The site on the serine/threonine-protein kinase greatwall from Bdelloidea posed a problem of mixed chemistry. A largely helical surface presented small alanines and larger hydrophobic side chains among arginines, acids and other polar groups, so a binder had to cover nonpolar patches while accommodating the charges beside them.

Target sequence: MTVEKSKLQLPNIKDFLFLKTISRGGYGRVYLATKKNDENKTKYAIKVINKHDIRKKNLIDQILNERDALATMHSQFVVRLYYSLQTKDEIYLVMEYMIGGDLMSFLCIKHILERHEAQFYAAEIALALDYLHRKGVIHRDLKPDNVLISATGHIKLTDFGLSEIRNRRSRSILVFFLRLLSFKI

Starting minibinder, 67 residues: GEITPEDILAPLAGKMPDLRRMIRPARRRYRANPGSPDLREEYEDLINWYDDHADFYNKLKREVEAQ

Structure prediction before any mutation:
Amino acid sequence: MTVEKSKLQLPNIKDFLFLKTISRGGYGRVYLATKKNDENKTKYAIKVINKHDIRKKNLIDQILNERDALATMHSQFVVRLYYSLQTKDEIYLVMEYMIGGDLMSFLCIKHILERHEAQFYAAEIALALDYLHRKGVIHRDLKPDNVLISATGHIKLTDFGLSEIRNRRSRSILVFFLRLLSFKI
Amino acid sequence: GEITPEDILAPLAGKMPDLRRMIRPARRRYRANPGSPDLREEYEDLINWYDDHADFYNKLKREVEAQ
Repeated sequence: MTVEKSKLQLPNIKDFLFLKTISRGGYGRVYLATKKNDENKTKYAIKVINKHDIRKKNLIDQILNERDALATMHSQFVVRLYYSLQTKDEIYLVMEYMIGGDLMSFLCIKHILERHEAQFYAAEIALALDYLHRKGVIHRDLKPDNVLISATGHIKLTDFGLSEIRNRRSRSILVFFLRLLSFKI
Repeated sequence: GEITPEDILAPLAGKMPDLRRMIRPARRRYRANPGSPDLREEYEDLINWYDDHADFYNKLKREVEAQ
């Protein structure tokens, strides 16, 4: 299902069954969810943001920036946004579910990486950073917690609330990840 | 050992044959049903992915060789 296809028939948030909390973002909670009556039981990650809380904390710009950044980027290296829904009190970002979790948690569990594993993740992160550079996007909060792992073991970037669109390079971020992965060999 | 930008050239190069193997079936499916937006998007996404991958690999390779 593409974003353009879903704009013709946006689902209601009540069409989703919320299963559990999977993370807590800077300005919302992320839940694991499925669509009701979906025979395939497709899994989603739904970020739920309370409108009162974001007004009180002056976070509206960050929420709009995250929505807009995700909606603009269509890449195998960025978590896909399927729908942006809202109710009177809440905003819902319905996103791709990344069953492998985040890189920080993965590295904590896996005490030592084989060199080829470390090289694999380094290459994936470098490609993702190159993609952001081509789009003129600076993430500004890229860290292992925001690098998620798909069912196929590939990485995708998430949490673009502090990102901005400029024409800059992200070389210092790459060096940080190379050093991090090197410590795990 | 530290992992350097040079160390990622091999994994980058190794992915390109895998991407090519995915592109040919996607092209065939699209050409068999060219009215399908989903098949067109799948095929175009793979082509863009391959092109971005190759371009980055070649840029990085040139930088490493210039050192």

Every structure and outcome here came from computed predictions of the interface, and no affinity was measured.

In the starting design, the binder's opening loop and first helix lay along the target from Arg115 to Leu127, also reaching Leu178, Ser182 and Ile185. Its second helix met target residues including Gln76, Leu127, Asp130 and Arg134. Each mutant was built on, and compared with, the best design up to that point, called the template.

Pro5→Ala with Asp55→Tyr was expected to enhance affinity greatly, and this mutant became the template. In the first helix, Pro5 had rested against the target's Leu178, whereas alanine found no steady partner. In the second, position 55 exchanged a salt bridge to the target's Arg134 for packing against the same residue, plausibly because an aromatic ring offers arginine a broad surface. Nearby, binder Trp49 gained contact with target His154, and binder Asp52 moved its packing from Arg134 to the target's Phe77 while keeping its salt bridge. Neither substitution was tested alone, so neither could claim the gain.

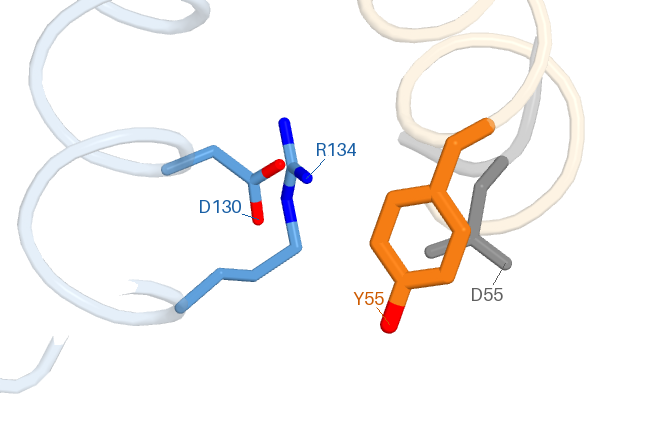
Asp55→Tyr beside target Asp130 and Arg134, with the old side chain in gray, the new one in orange and target residues in blue. In every panel, a dashed line is a polar contact in that particular model; the discussion ignores those that don't recur across predictions.

Combining Leu12→Trp with Asp45→Ser was expected to reduce affinity sharply. Leu12 had fitted against the target's Ala123 and Leu127, while Asp45, in the second helix, had hydrogen-bonded to target His74. The mutant could not be placed reliably on the target. An indole may have been too large for the leucine's space, or serine too short to reach the histidine.

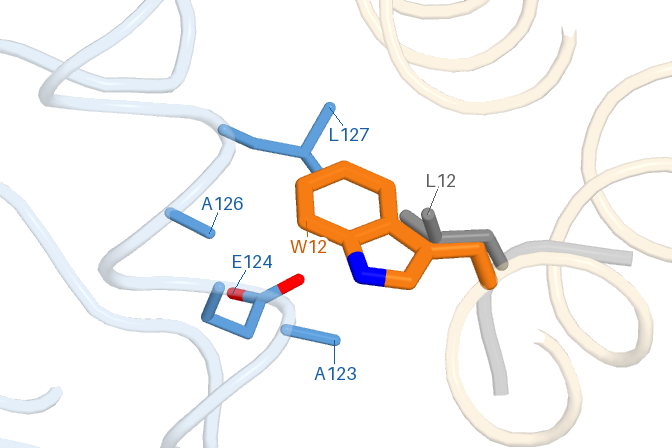
Leu12→Trp overlaid on the template's pose, near target Ala123, Glu124, Ala126 and Leu127.

A large loss of affinity was also predicted for Asp52→His with Lys59→Asp. These second-helix residues had formed salt bridges with the target's Arg134 and Asp130, respectively. No dependable binding arrangement emerged, but the chemistry suggested two liabilities: histidine removed the negative charge facing the arginine, and aspartate put an acid opposite another acid.

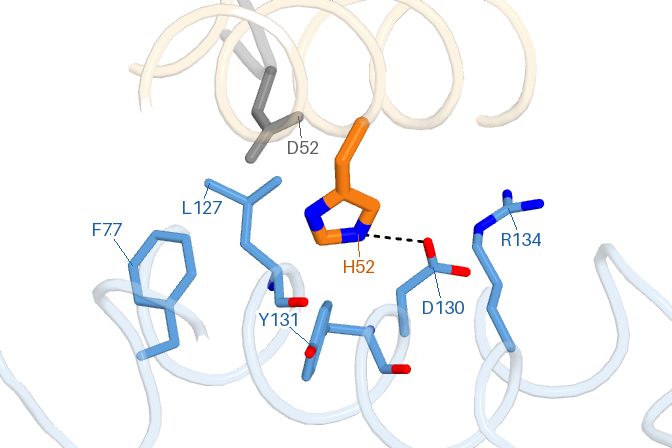
Asp52→His among target Phe77, Asp130, Tyr131 and Arg134.

On its own, Asp52→Ser was expected to reduce affinity severely. The aspartate had both touched the target's Phe77 and paired with Arg134, and without it the binder's position became uncertain. Serine is polar but shorter and uncharged, which suggested that a hydrogen-bonding group alone could not stand in for the carboxylate.

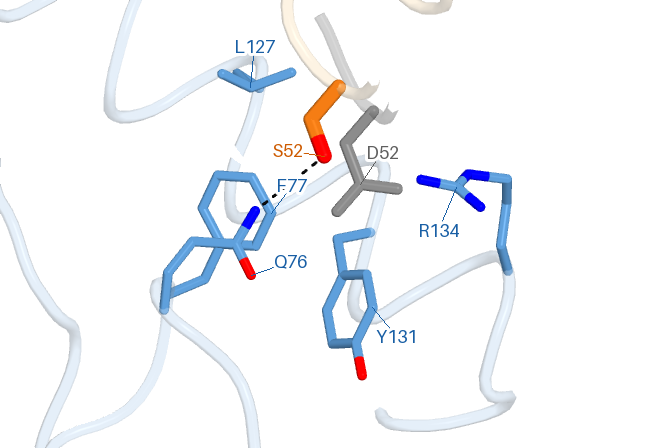
Asp52→Ser with target Gln76, Phe77, Tyr131 and Arg134.

The mutant carrying Asp45→Pro and Tyr55→Arg was expected to have far lower affinity. It replaced the side chains that had engaged the target's His74 and Arg134, and yielded no trustworthy complex. Proline cannot reproduce aspartate's side-chain hydrogen bond and may have distorted the second helix, while the new arginine may have repelled Arg134.

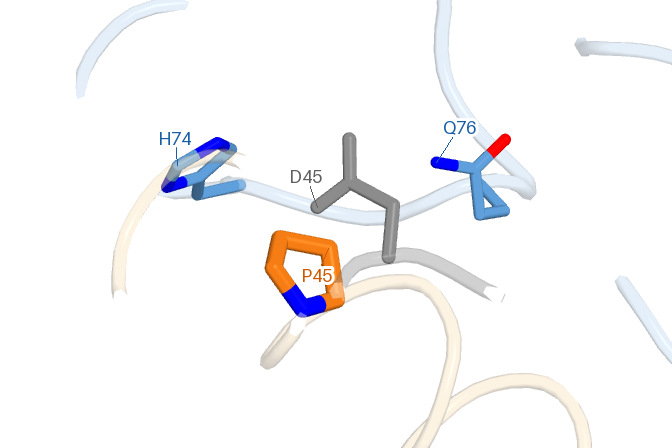
Asp45→Pro next to target His74 and Gln76.

Together, Ile8→Arg and Lys59→Asn were expected to reduce affinity greatly. Ile8, in the first helix, had covered the target's Ala122 and Ala123, whose methyl groups offer nothing to offset a buried charge. Asparagine, meanwhile, could not preserve the lysine's salt bridge to target Asp130. Either change might have explained the loss, since the mutant's binding geometry was unresolved.

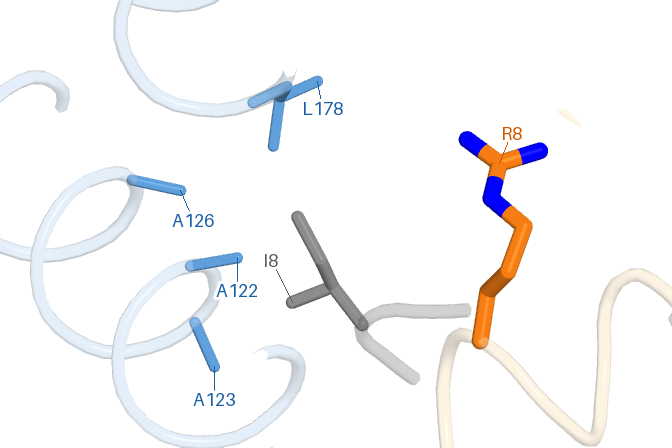
Ile8→Arg overlaid on the template's pose, near target Ala122, Ala123, Ala126 and Leu178.

Predicted affinity fell steeply with Asp52→Thr and His53→Ile. In the template, Asp52 had paired with the target's Arg134 and His53 had leaned on its Leu127, but the mutant had no convincing placement. Threonine lacks a charge, as serine does, and two adjacent β-branched residues may also have weakened the helix. The effect of isoleucine itself remained unknown.

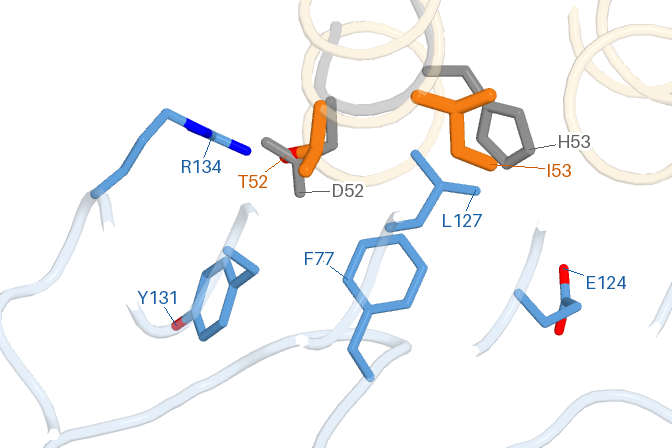
Asp52→Thr and His53→Ile overlaid on the template's pose, near target Phe77, Leu127 and Arg134.

Pairing Trp49→Asp with Asp52→Ser was expected to reduce affinity by a wide margin. The second-helix tryptophan had spanned the target's Gln76, Phe77 and His154, a surface that a small acid would probably cover poorly. The modelled complex was unreliable, however, and because Asp52→Ser had been very damaging alone, this mutant did not establish how much Trp49 mattered.

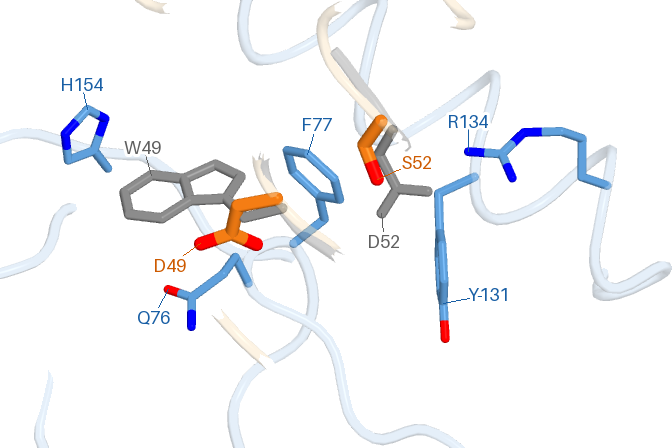
Trp49→Asp and Asp52→Ser overlaid on the template's pose, near target Gln76, Phe77, Arg134 and His154.

The single substitution Asp52→Trp was likewise expected to cut affinity drastically. A large ring might in principle have extended the contact with target Phe77, yet the binder found no well-defined position. Histidine, serine, threonine and tryptophan differ widely in shape, so their shared lack of a negative charge for target Arg134 was the simplest explanation, with crowding a possible extra cost here.

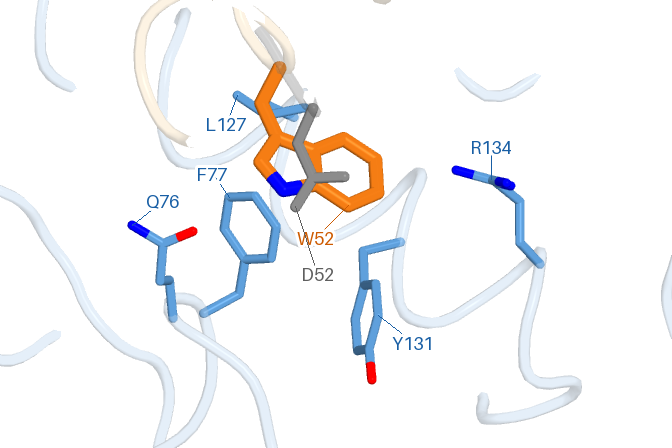
Asp52→Trp among target Phe77, Leu127, Tyr131 and Arg134.

Pro11→Val was expected to enhance affinity, and it joined Ala5 and Tyr55 in the template. Proline had contacted the target's Gln119 and Ala123; valine kept both and added Phe120. A branched hydrocarbon probably filled this patch better, and restoring a backbone NH may have steadied the first helix. Neighbouring binder residues adjusted as well. Ile3 left the target's Ile185 and gained Ala122 and Leu181, Ile8 lost touch with Ala122, and Asp7 traded a backbone hydrogen bond with Gln119 for a side-chain one.

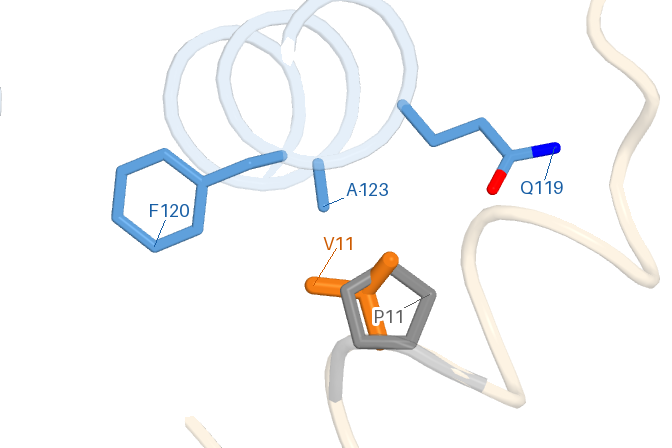
Pro11→Val beside target Gln119, Phe120 and Ala123.

Glu41→Val was expected to leave affinity essentially unchanged, and it was not carried forward. The second-helix glutamate had hydrogen-bonded to the target's His74 and formed a salt bridge with Arg80. Valine only grazed His74, while binder Ile3 regained contact with target Ile185. The lost polar interactions may have been worth little overall, as often happens when water competes for the same groups.

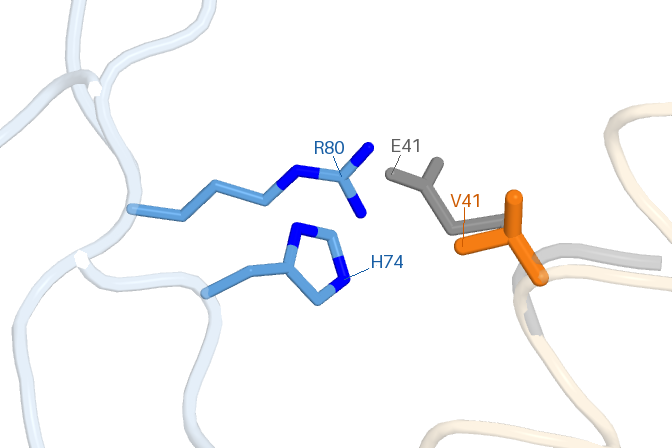
Glu41→Val near target His74 and Arg80.

With Asp7→Tyr, a large reduction in affinity was expected. This first-helix aspartate had nestled against the target's Gln119 and hydrogen-bonded to it, and the mutant could not be positioned with any certainty. Tyrosine carries its hydroxyl much farther from the backbone, so it probably could not reproduce that close fit.

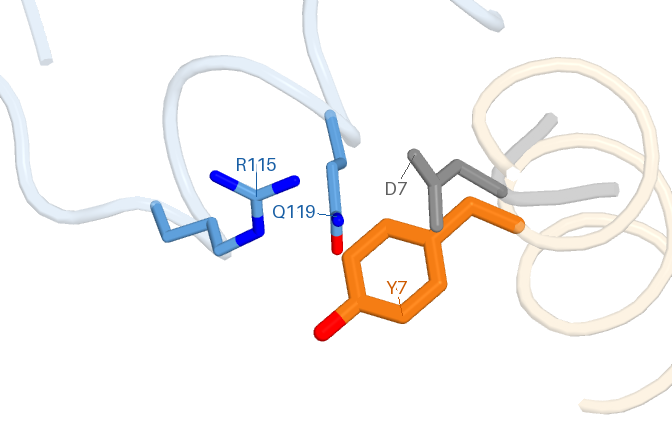
Asp7→Tyr overlaid on the template's pose, near target Arg115 and Gln119.

Glu2→Lys with Tyr55→Asp was expected to reduce affinity, though less drastically. In the opening loop, position 2 kept its hydrogen bond to the target's Arg115, as suited an interaction made through the backbone. Aspartate at 55 lost the ring's packing against target Arg134 without recovering the starting salt bridge, and binder Ile3 slipped away from target Leu181. This was consistent with a useful role for Tyr55, although the charge reversal at position 2 could also have contributed.

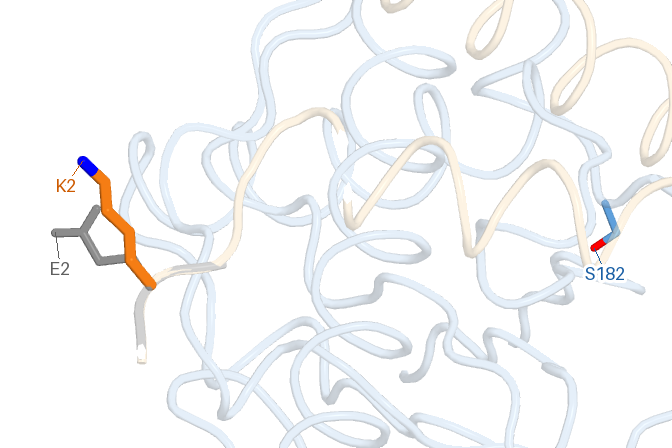
Glu2→Lys shown with target Ser182.

Much weaker binding was predicted when Asp7→Leu accompanied Tyr55→Asn. Leucine had no polar group for the hydrogen bond to target Gln119, and asparagine had no ring to lay against target Arg134. Without a credible complex or separate tests, the two costs could not be apportioned. Both replacements tried at position 7 were nevertheless consistent with a preference for a short, acidic side chain.

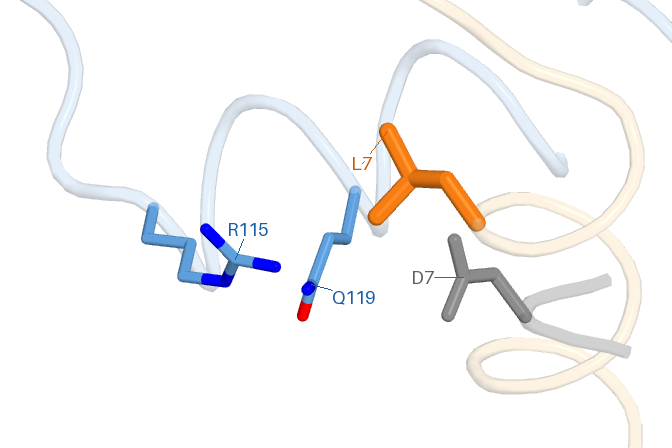
Asp7→Leu beside target Arg115 and Gln119.

Ile3→Leu and Phe56→Trp, made together, were expected to reduce affinity greatly. From the loop, Ile3 had tucked among the target's Ala118, Gln119, Ala122 and Leu181, with a backbone hydrogen bond to Ser182. From the second helix, Phe56 had covered target Ala126, Leu127 and Asp130. Both substitutions preserved hydrophobic character, yet the binding mode became uncertain, suggesting that shape mattered at one or both positions.

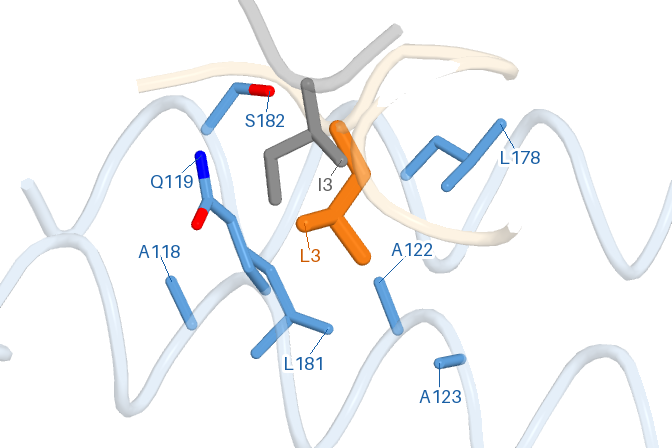
Ile3→Leu overlaid on the template's pose, among target Ala118, Gln119, Ala122, Leu181 and Ser182.

For Ile3→Gln with Lys15→Ala, the expected drop in affinity was large. The binder shifted, and glutamine merely brushed the target's Arg115 instead of occupying the isoleucine's niche, perhaps because an amide suited that mostly nonpolar space poorly. Alanine gave up the first helix's salt bridge to target Glu124 and made no lasting contact. Binder Glu2 also lost its backbone hydrogen bond to Arg115.

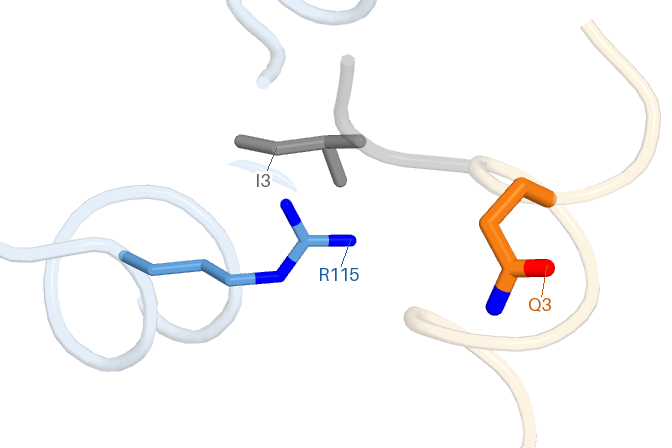
Ile3→Gln near target Arg115, with the template overlaid on the mutant's pose.

Ile3→Lys plus Tyr55→Arg was expected to reduce affinity severely. In a displaced complex, Lys3 lay near the target's Arg115 without the isoleucine's packing, and binder Glu2 again lost its backbone hydrogen bond. Arg55 still touched target Arg134, but now brought a like charge to it. Repulsion at either site, along with the vacated niche, plausibly accounted for the loss.

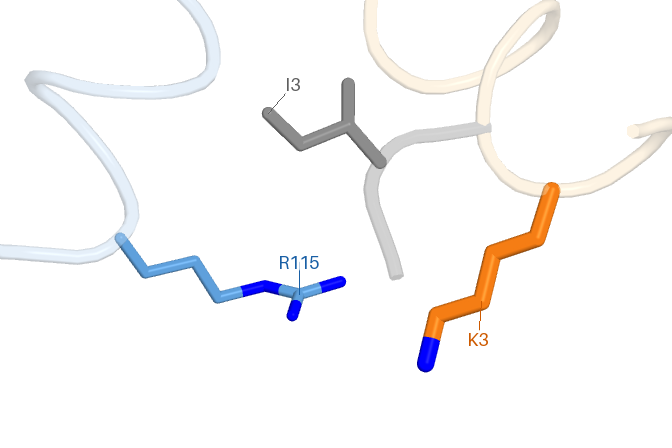
Ile3→Lys near target Arg115, with the template overlaid on the mutant's pose.

The best design overall carried Pro5→Ala, Pro11→Val and Asp55→Tyr, which together were expected to enhance affinity greatly over the start.

Its sequence: GEITAEDILAVLAGKMPDLRRMIRPARRRYRANPGSPDLREEYEDLINWYDDHAYFYNKLKREVEAQ

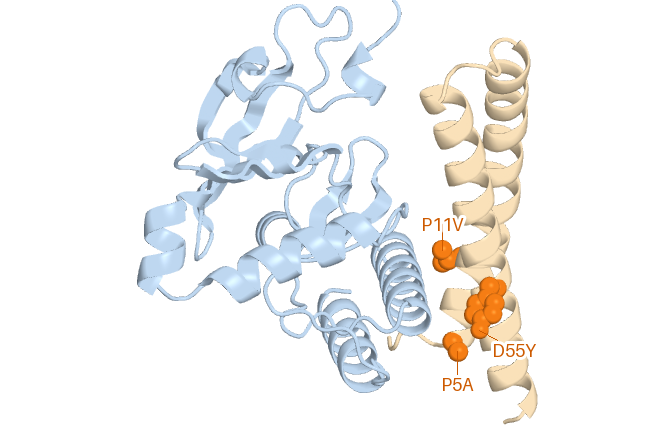
The whole final complex, with the target in pale blue, the binder in pale orange and side chains that differ from the start as orange spheres.

The predictions favored a binder with closely fitted hydrophobic side chains: isoleucine at 3 between target Ala118 and Leu181, valine at 11 against Phe120, and Ile8, Leu12 and Phe56 over the stretch from Ala123 to Leu127. They also favored short acids at binder positions 52 and 7, facing target Arg134 and Gln119, and an aromatic ring at 55 against Arg134. Single substitutions gave the clearest support to Asp52, Asp7 and Val11. Evidence for the others came only from paired changes, as it did for binder Asp45, Trp49 and His53 and for the salt bridges from Lys15 and Lys59 to target Glu124 and Asp130. Binder position 41 tolerated valine. The predictions argued against removing either key aspartate and, less directly, against placing positive charge beside the target's Arg115 or Arg134, or putting polar or bulkier side chains into the snug hydrophobic positions.